# Mutating a nanobody against serine acetyltransferase

The target is a serine acetyltransferase from the FCB group of bacteria: MINSIEKLHSYKTEDLKRYGNHKPTFKDLILHNESWYIYQYIKHLRYVEYYRNTKKSKILFLYHFFKYKRLGFKLKITIYPNTVGPGFRIYHVGDFIHVKPTCRIGRNCTILPGVVFGNKYEQADNAPVVVGDNCYLGLGAKIFGSVKIGNNVTIGANSVVTKDIPDNAIVGGIPAKIIRFKGNANKERE

The starting binder is a nanobody: QVQLVETGGGLVQTGGSLRLSCKASGRTFRIDYMGWFRQAPGKERDFVAKIFRVQDSETYADSVKGRFTISRDNASNMVYLLMNNLKPEDTAVYYCAASDRLLLDNLGEESFDYWGQGTQVTVSS

Folding the sequences together gives this model.
Amino acid sequence: MINSIEKLHSYKTEDLKRYGNHKPTFKDLILHNESWYIYQYIKHLRYVEYYRNTKKSKILFLYHFFKYKRLGFKLKITIYPNTVGPGFRIYHVGDFIHVKPTCRIGRNCTILPGVVFGNKYEQADNAPVVVGDNCYLGLGAKIFGSVKIGNNVTIGANSVVTKDIPDNAIVGGIPAKIIRFKGNANKERE
Amino acid sequence: QVQLVETGGGLVQTGGSLRLSCKASGRTFRIDYMGWFRQAPGKERDFVAKIFRVQDSETYADSVKGRFTISRDNASNMVYLLMNNLKPEDTAVYYCAASDRLLLDNLGEESFDYWGQGTQVTVSS
Repeated sequence: MINSIEKLHSYKTEDLKRYGNHKPTFKDLILHNESWYIYQYIKHLRYVEYYRNTKKSKILFLYHFFKYKRLGFKLKITIYPNTVGPGFRIYHVGDFIHVKPTCRIGRNCTILPGVVFGNKYEQADNAPVVVGDNCYLGLGAKIFGSVKIGNNVTIGANSVVTKDIPDNAIVGGIPAKIIRFKGNANKERE
Repeated sequence: QVQLVETGGGLVQTGGSLRLSCKASGRTFRIDYMGWFRQAPGKERDFVAKIFRVQDSETYADSVKGRFTISRDNASNMVYLLMNNLKPEDTAVYYCAASDRLLLDNLGEESFDYWGQGTQVTVSS
């Protein structure tokens, strides 16, 4: 939760690391490179989180909120405040992304277009989804809560996740199943 | 199951600092909250601090706010309690605790399912 200026700067620093510590530039804006628009969206989201949580300025909150909402509409991205951790990266646009208010996503996660967090049942309350650190959510993945996802997880393209996923897993399919574990992770995990 | 092991307790002078560590092992990805409680001799176990598994979401007891800092390293499954400006009333056995419950608004002692053995912190005058 971004509830101080120090946390705001920390989150922005970690987000920038996902761009190799080089902000998208005015050249990227002129060329309409998606990296500029995605960077701006996440930046305004961080300021929205800061000003909402601290209540330090209504004017600056509204400025950032309208920029965040306009960019979100343009990019087809809906990410609610206080849902994504630092170092968050969206590489591409072109399909709907939805991160609902009951999502909590860890550090250094990557989302591709078409990723949606939803509920398993039509009349379920906003079922929470918790995602660990260093996860990669592939193109078009759907995650239906309530679900706990571990650290260092890769979710394959167009997968439908309805069950908890342990650390270091690579999963895919409809419904998603464990394909394998990364690196030297224990392959006998239950 | 999840096992918790605390380290870093000891004797320190008033105004001093200590850093407690807690290592989690087992099915740790299911743990949404980790925290610290303390128990002074003859008293009930009191909440000190908690941290959510993801993001920087910390909660502190009023008595330690501004002096103690909880942090988490998910890569090593470690939780830390940095205790600055220690006072004699901070003397207690400090317990690491963990919860595998889903995201909830307010978590008390009864919501923590896993406990460490405790580490003694003594603050001398």

The site spans strands and loops of the target. The nanobody's CDR1 loop lies against target K148, D164, I165 and P166, its CDR2 meets R104 and V130, and its CDR3 reaches P128 and K148. Numbering is sequential along each chain, not by an antibody scheme.

Every structure and binding outcome here is computed rather than measured. Each variant is built on, and compared with, the working design, meaning the best so far.

## 1. F52E

Is F52E bad news for binding?

Prediction: No, it's good news. In CDR2, F52 rests against target R104 and V130. Glutamate trades that packing for a salt bridge with R104, and binder R72 gains another with target D133, though a few neighboring contacts disappear. Charge pairing plausibly explains the gain. F52E enters the working design.

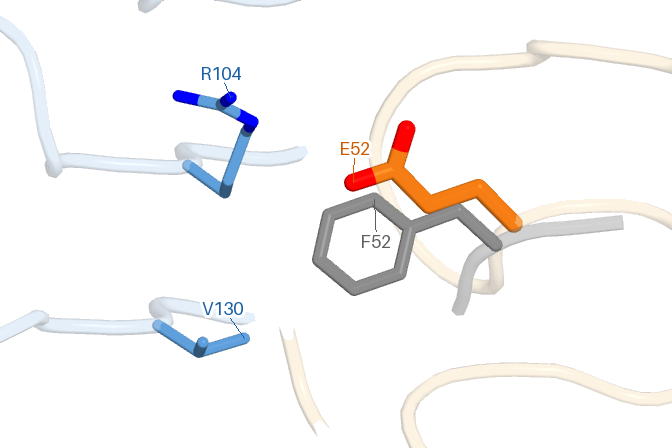
F52E beside target R104 and V130, with the old side chain gray, the new one orange and target residues blue. Each close-up shows one of several predicted models, with close polar atoms joined by dashes; only those that persist from model to model count as bonds in the text.

## 2. F29Y+L102F

Before F29Y+L102F goes on the order sheet, does it hurt binding?

Prediction: No, it helps. In CDR3, F102 keeps leucine's contacts with target P128 and V130 and adds S146 and K148. In CDR1, Y29 touches less than phenylalanine does, retaining target I165 and P166. The broader ring at binder position 102 may be responsible, but neither mutation is tested alone. Both carry forward.

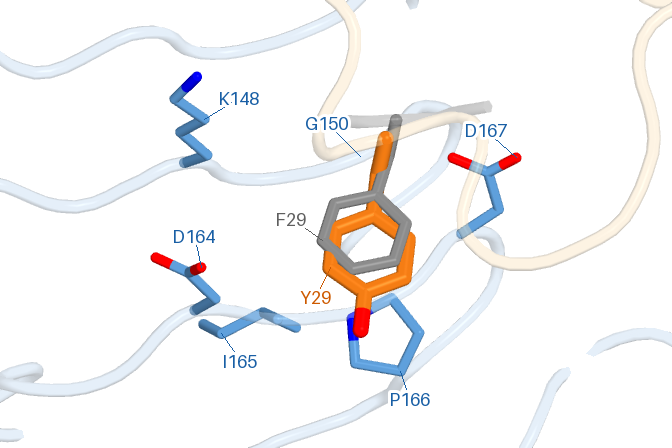
F29Y near target K148, D164, I165 and P166.

## 3. Y29L+Q55V

Does Y29L+Q55V weaken the interaction?

Prediction: Yes, severely, and no reliable bound structure emerges. In the working design, Y29 lies against target I165 and P166, while Q55 in CDR2 hydrogen-bonds to the target backbone at T83 and I105. Leucine lacks the flat ring and valine's side chain cannot hydrogen-bond, so either loss could matter. Neither mutation is kept.

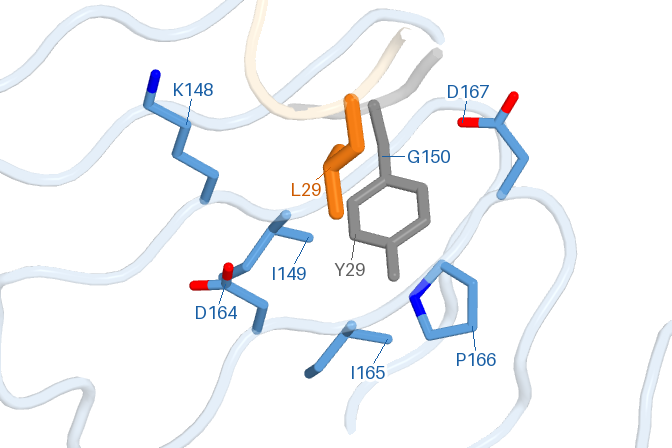
Y29L among target residues including G150, I165 and P166.

## 4. Y29D+V54A+F102L

Would the nanobody bind better or worse after Y29D+V54A+F102L?

Prediction: Much worse, with no dependable placement on the target. Aspartate brings charge to a position facing nonpolar target I165 and P166. Alanine shortens the CDR2 side chain touching target R104 and V130, and leucine removes the CDR3 ring. Thinner packing across all three loops is a likely cause. The working design stands.

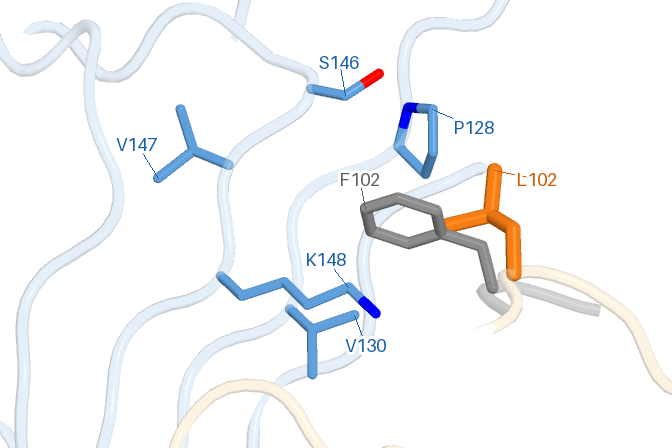
F102L, with the variant overlaid on the earlier design's pose, near target P128, V130 and K148.

## 5. Y29D+E52D+R53G

Is Y29D+E52D+R53G a stronger or weaker binder than the working design?

Prediction: Far weaker, and its contacts are too uncertain to read. Besides losing the Y29 ring, the binder shortens the acid that reaches target R104. Its R53 only grazes the target, but glycine there could loosen CDR2. These effects cannot be separated, and the variant is dropped.

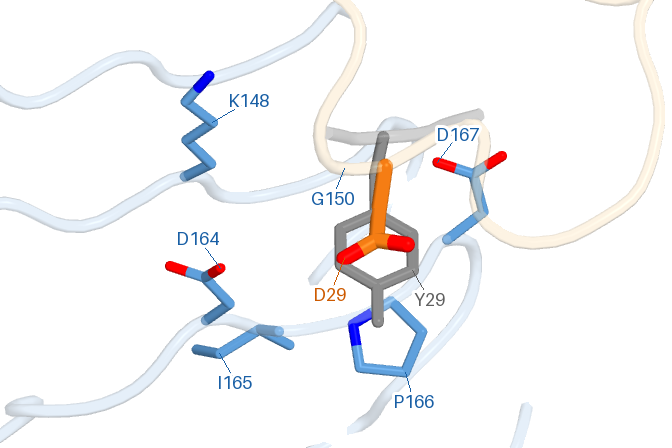
Y29D, superimposed on the earlier design's pose, beside target D164, I165 and P166.

## 6. I31L+D32T+Q55L

What is the verdict on I31L+D32T+Q55L?

Prediction: Neutral. In CDR1, position 31 makes no consistent target contact with either side chain, while T32 gives up aspartate's salt bridge to target K148. Binder L55 loses glutamine's hydrogen bonds but nestles against target T83, V84 and R104, and forms a backbone hydrogen bond with M1. Gains may offset losses, and the working design is unchanged.

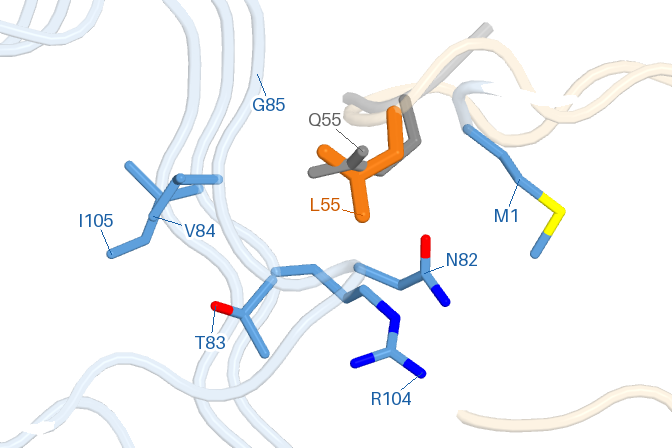
Q55L with target M1, T83, V84, R104 and I105.

## 7. R30E+D100S+F102Y

Does R30E+D100S+F102Y spell trouble for binding?

Prediction: Yes, binding suffers. Reversing the charge at CDR1 position 30 removes a salt bridge and may repel its former partner, target D164. Binder positions 30 and 100 both keep their backbone hydrogen bonds to target K148. Binder Y102 leaves target V130, S146 and K148 for T102 and R104, hydrogen-bonding to the T102 backbone. The lost bridge or the shifted ring could be the cost, and nothing carries forward.

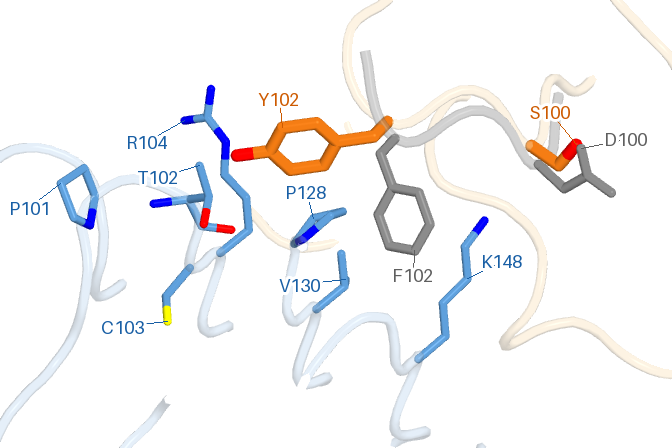
F102Y and D100S near target T102, R104, P128 and K148.

## 8. D32V+E52S+F102L

Before ordering D32V+E52S+F102L, should we expect it to hurt binding?

Prediction: Yes, badly, and no convincing complex forms. The mutations remove the acids that pair with target K148 and R104, along with the ring covering target P128 through to K148. Giving up both salt bridges and some packing together may be too much. The variant is set aside.

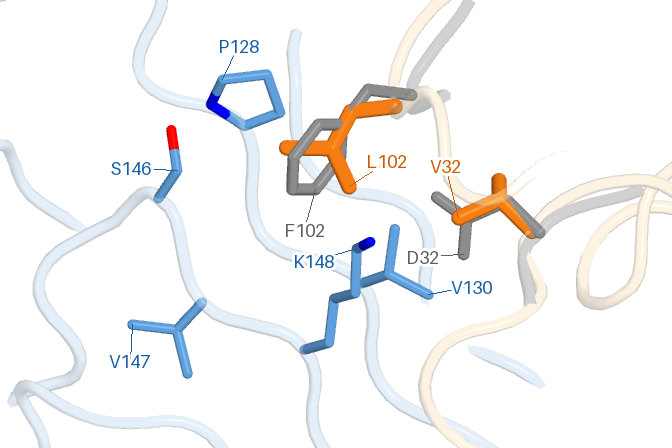
F102L and D32V beside target P128, V130, S146 and K148.

## 9. V54P

Does V54P loosen the nanobody's hold on the target?

Prediction: Yes, greatly. Binder V54 touches target R104 and V130, whereas proline touches R104, I105 and G106. Next door, binder Q55 exchanges target R104 for G85, and framework N74 gains a hydrogen bond to target N151. These modest shifts don't explain so large a drop. The working design keeps valine.

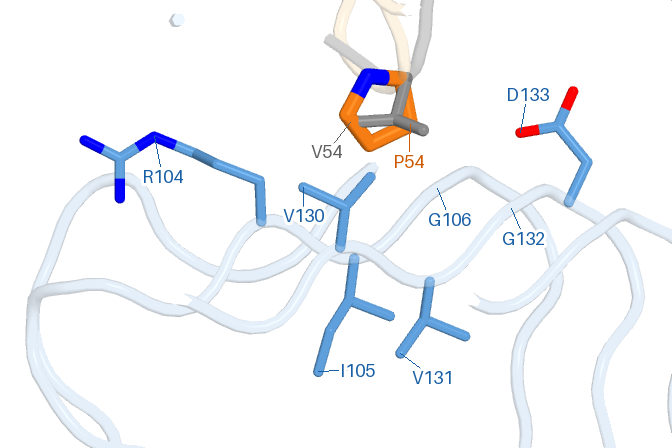
V54P with target R104, I105, G106 and V130.

## 10. Y29A+R30E

Would binding be better or worse with Y29A+R30E?

Prediction: Far worse, without a trustworthy bound arrangement. Alanine strips away the CDR1 ring that meets target I165 and P166, and glutamate replaces the arginine paired with target D164. CDR1 probably loses two adjacent footholds at once. Both mutations are discarded.

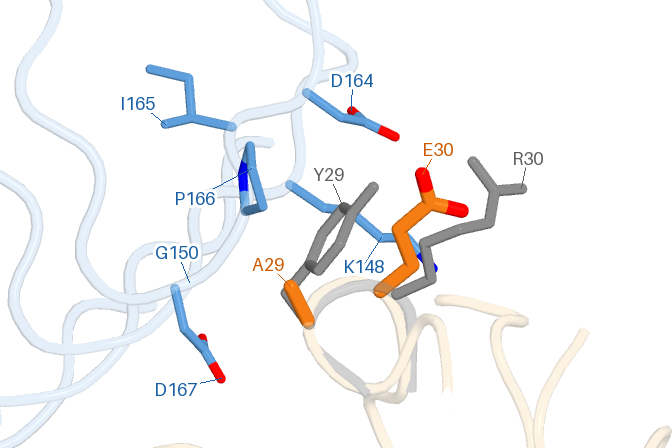
Y29A and R30E, placed on the earlier design's pose, near target D164, I165 and P166.

## 11. Y29V+R30H+V54Q

Is Y29V+R30H+V54Q stronger or weaker than the working design?

Prediction: Much weaker, and where it sits is uncertain. Valine offers target I165 and P166 less surface than tyrosine. Histidine, shorter than arginine and mostly neutral, is a poorer partner for target D164, while glutamine puts a polar group near target V130. Any of these could contribute, and none is kept.

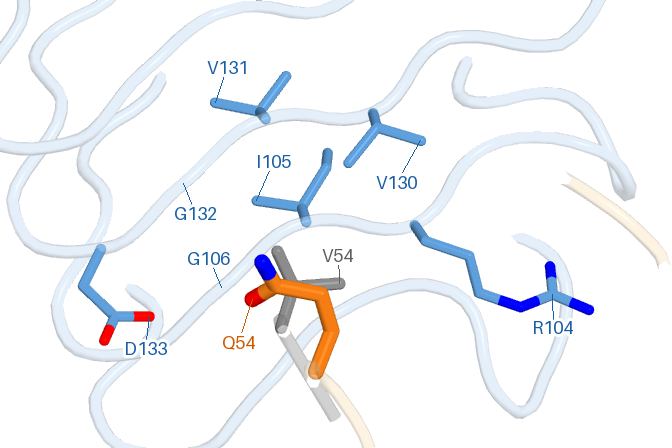
V54Q among target residues including R104, G106 and V130.

## 12. Y29E+F102L

And the verdict on Y29E+F102L?

Prediction: Strongly detrimental, leaving no credible interface to inspect. The binder loses its rings against target I165 and P166 and around target P128 and K148. Since the starting nanobody docks with L102, suspicion leans toward placing glutamate by a nonpolar patch and acidic target D164, though this pair cannot prove it. The working design stays.

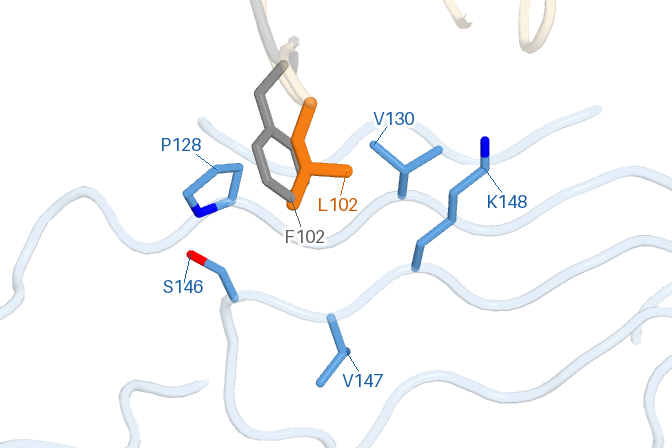
F102L with target P128, V130, S146, V147 and K148.

## 13. D32V+V54P+S57D

Is D32V+V54P+S57D bad news for binding?

Prediction: No, it's very good news. Binder V32 touches target K148 without the salt bridge. Binder P54 keeps target R104 and trades V130 for I105, G106 and V131. In CDR2, D57 hydrogen-bonds to the backbone of target M1, where serine has no lasting contact. Binder N74 gains a hydrogen bond to target N151, while E52 loses its bridge to target R104.

V54P alone is strongly unfavorable, so its effect appears to depend on its companions. Perhaps a rigid proline suits CDR2 once D57 tethers the loop, but no single mutation can take the credit. All three join the working design.

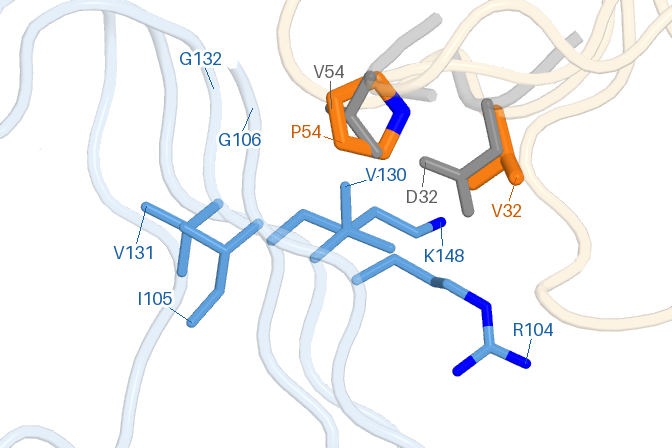
V54P and D32V near target R104, I105, G106, V131 and K148.

## 14. Y29N+P54S+D100M

Before Y29N+P54S+D100M is ordered, does it harm binding?

Prediction: Yes, heavily, and the nanobody finds no reliable position. Asparagine removes the ring that now touches target I165, P166 and E190, and serine gives up proline's rigidity and nonpolar surface. Binder D100 bonds to target K148 through its backbone, so methionine's effect is harder to judge. Lost packing is a reasonable guess, and the variant is dropped.

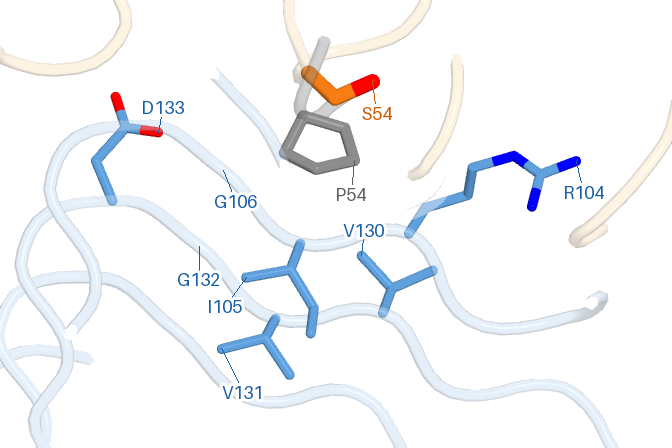
P54S, overlaid on the earlier design's pose, beside target R104, I105, G106 and V131.

## 15. R27W+V32I+F102H

Does R27W+V32I+F102H weaken the interaction?

Prediction: Yes, it does. In CDR1, W27 loses arginine's contacts with target E190, while I32 adds contact with target V130. Binder H102 hydrogen-bonds to target S146 but no longer covers V130 and V147, and binder R30 loses its backbone bond to target K148. The losses seem to outweigh the gains, so the working design stands.

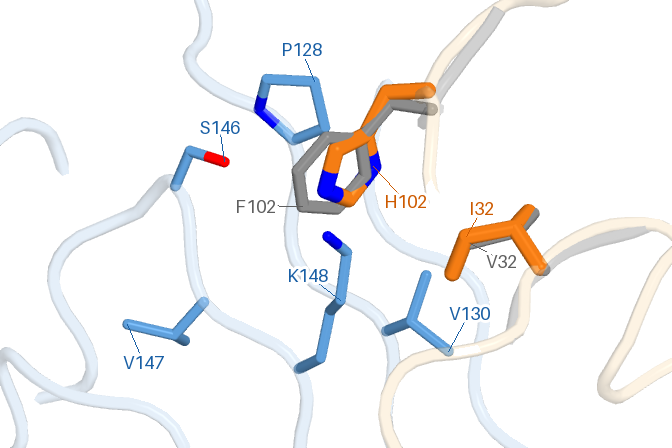
F102H and V32I with target P128, V130, S146, V147 and K148.

## The resulting design

The best design overall is variant 13, which carries F29Y+D32V+F52E+V54P+S57D+L102F. It is predicted to bind far better than the starting nanobody, with a confidently modelled interface.

Its sequence is: QVQLVETGGGLVQTGGSLRLSCKASGRTYRIVYMGWFRQAPGKERDFVAKIERPQDDETYADSVKGRFTISRDNASNMVYLLMNNLKPEDTAVYYCAASDRFLLDNLGEESFDYWGQGTQVTVSS

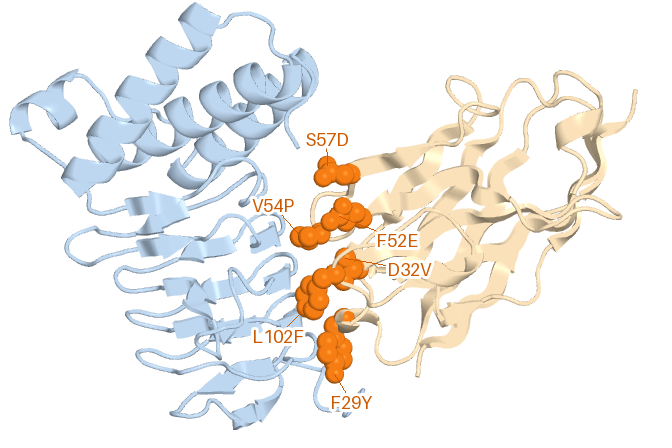
The final complex, with the target pale blue, the binder pale orange and side chains that differ from the start as orange spheres.

## What this target wants

The predictions favor aromatic rings at binder positions 29 and 102: tyrosine against target I165 and P166, and phenylalanine across target P128, V130 and S146 to K148. Every variant with a nonaromatic residue at 29 fares far worse, and every replacement of F102 loses ground, although each comes with other mutations.

Around those rings, they favor polar anchors. Binder R30 pairs with target D164, the backbones of binder R30 and D100 hold target K148, and binder R27 meets target E190. Framework N74 hydrogen-bonds to target D133 and N151.

In CDR2, Q55 and D57 hydrogen-bond to the target backbone, though leucine at 55 is tolerated in one combination. Glutamate is preferred to phenylalanine at 52, yet its salt bridge is absent from the final interface.

The predictions argue against shrinking the rings, making position 30 acidic or introducing P54 alone. That proline is favored only in the company of V32 and D57, so the three are best carried as a set.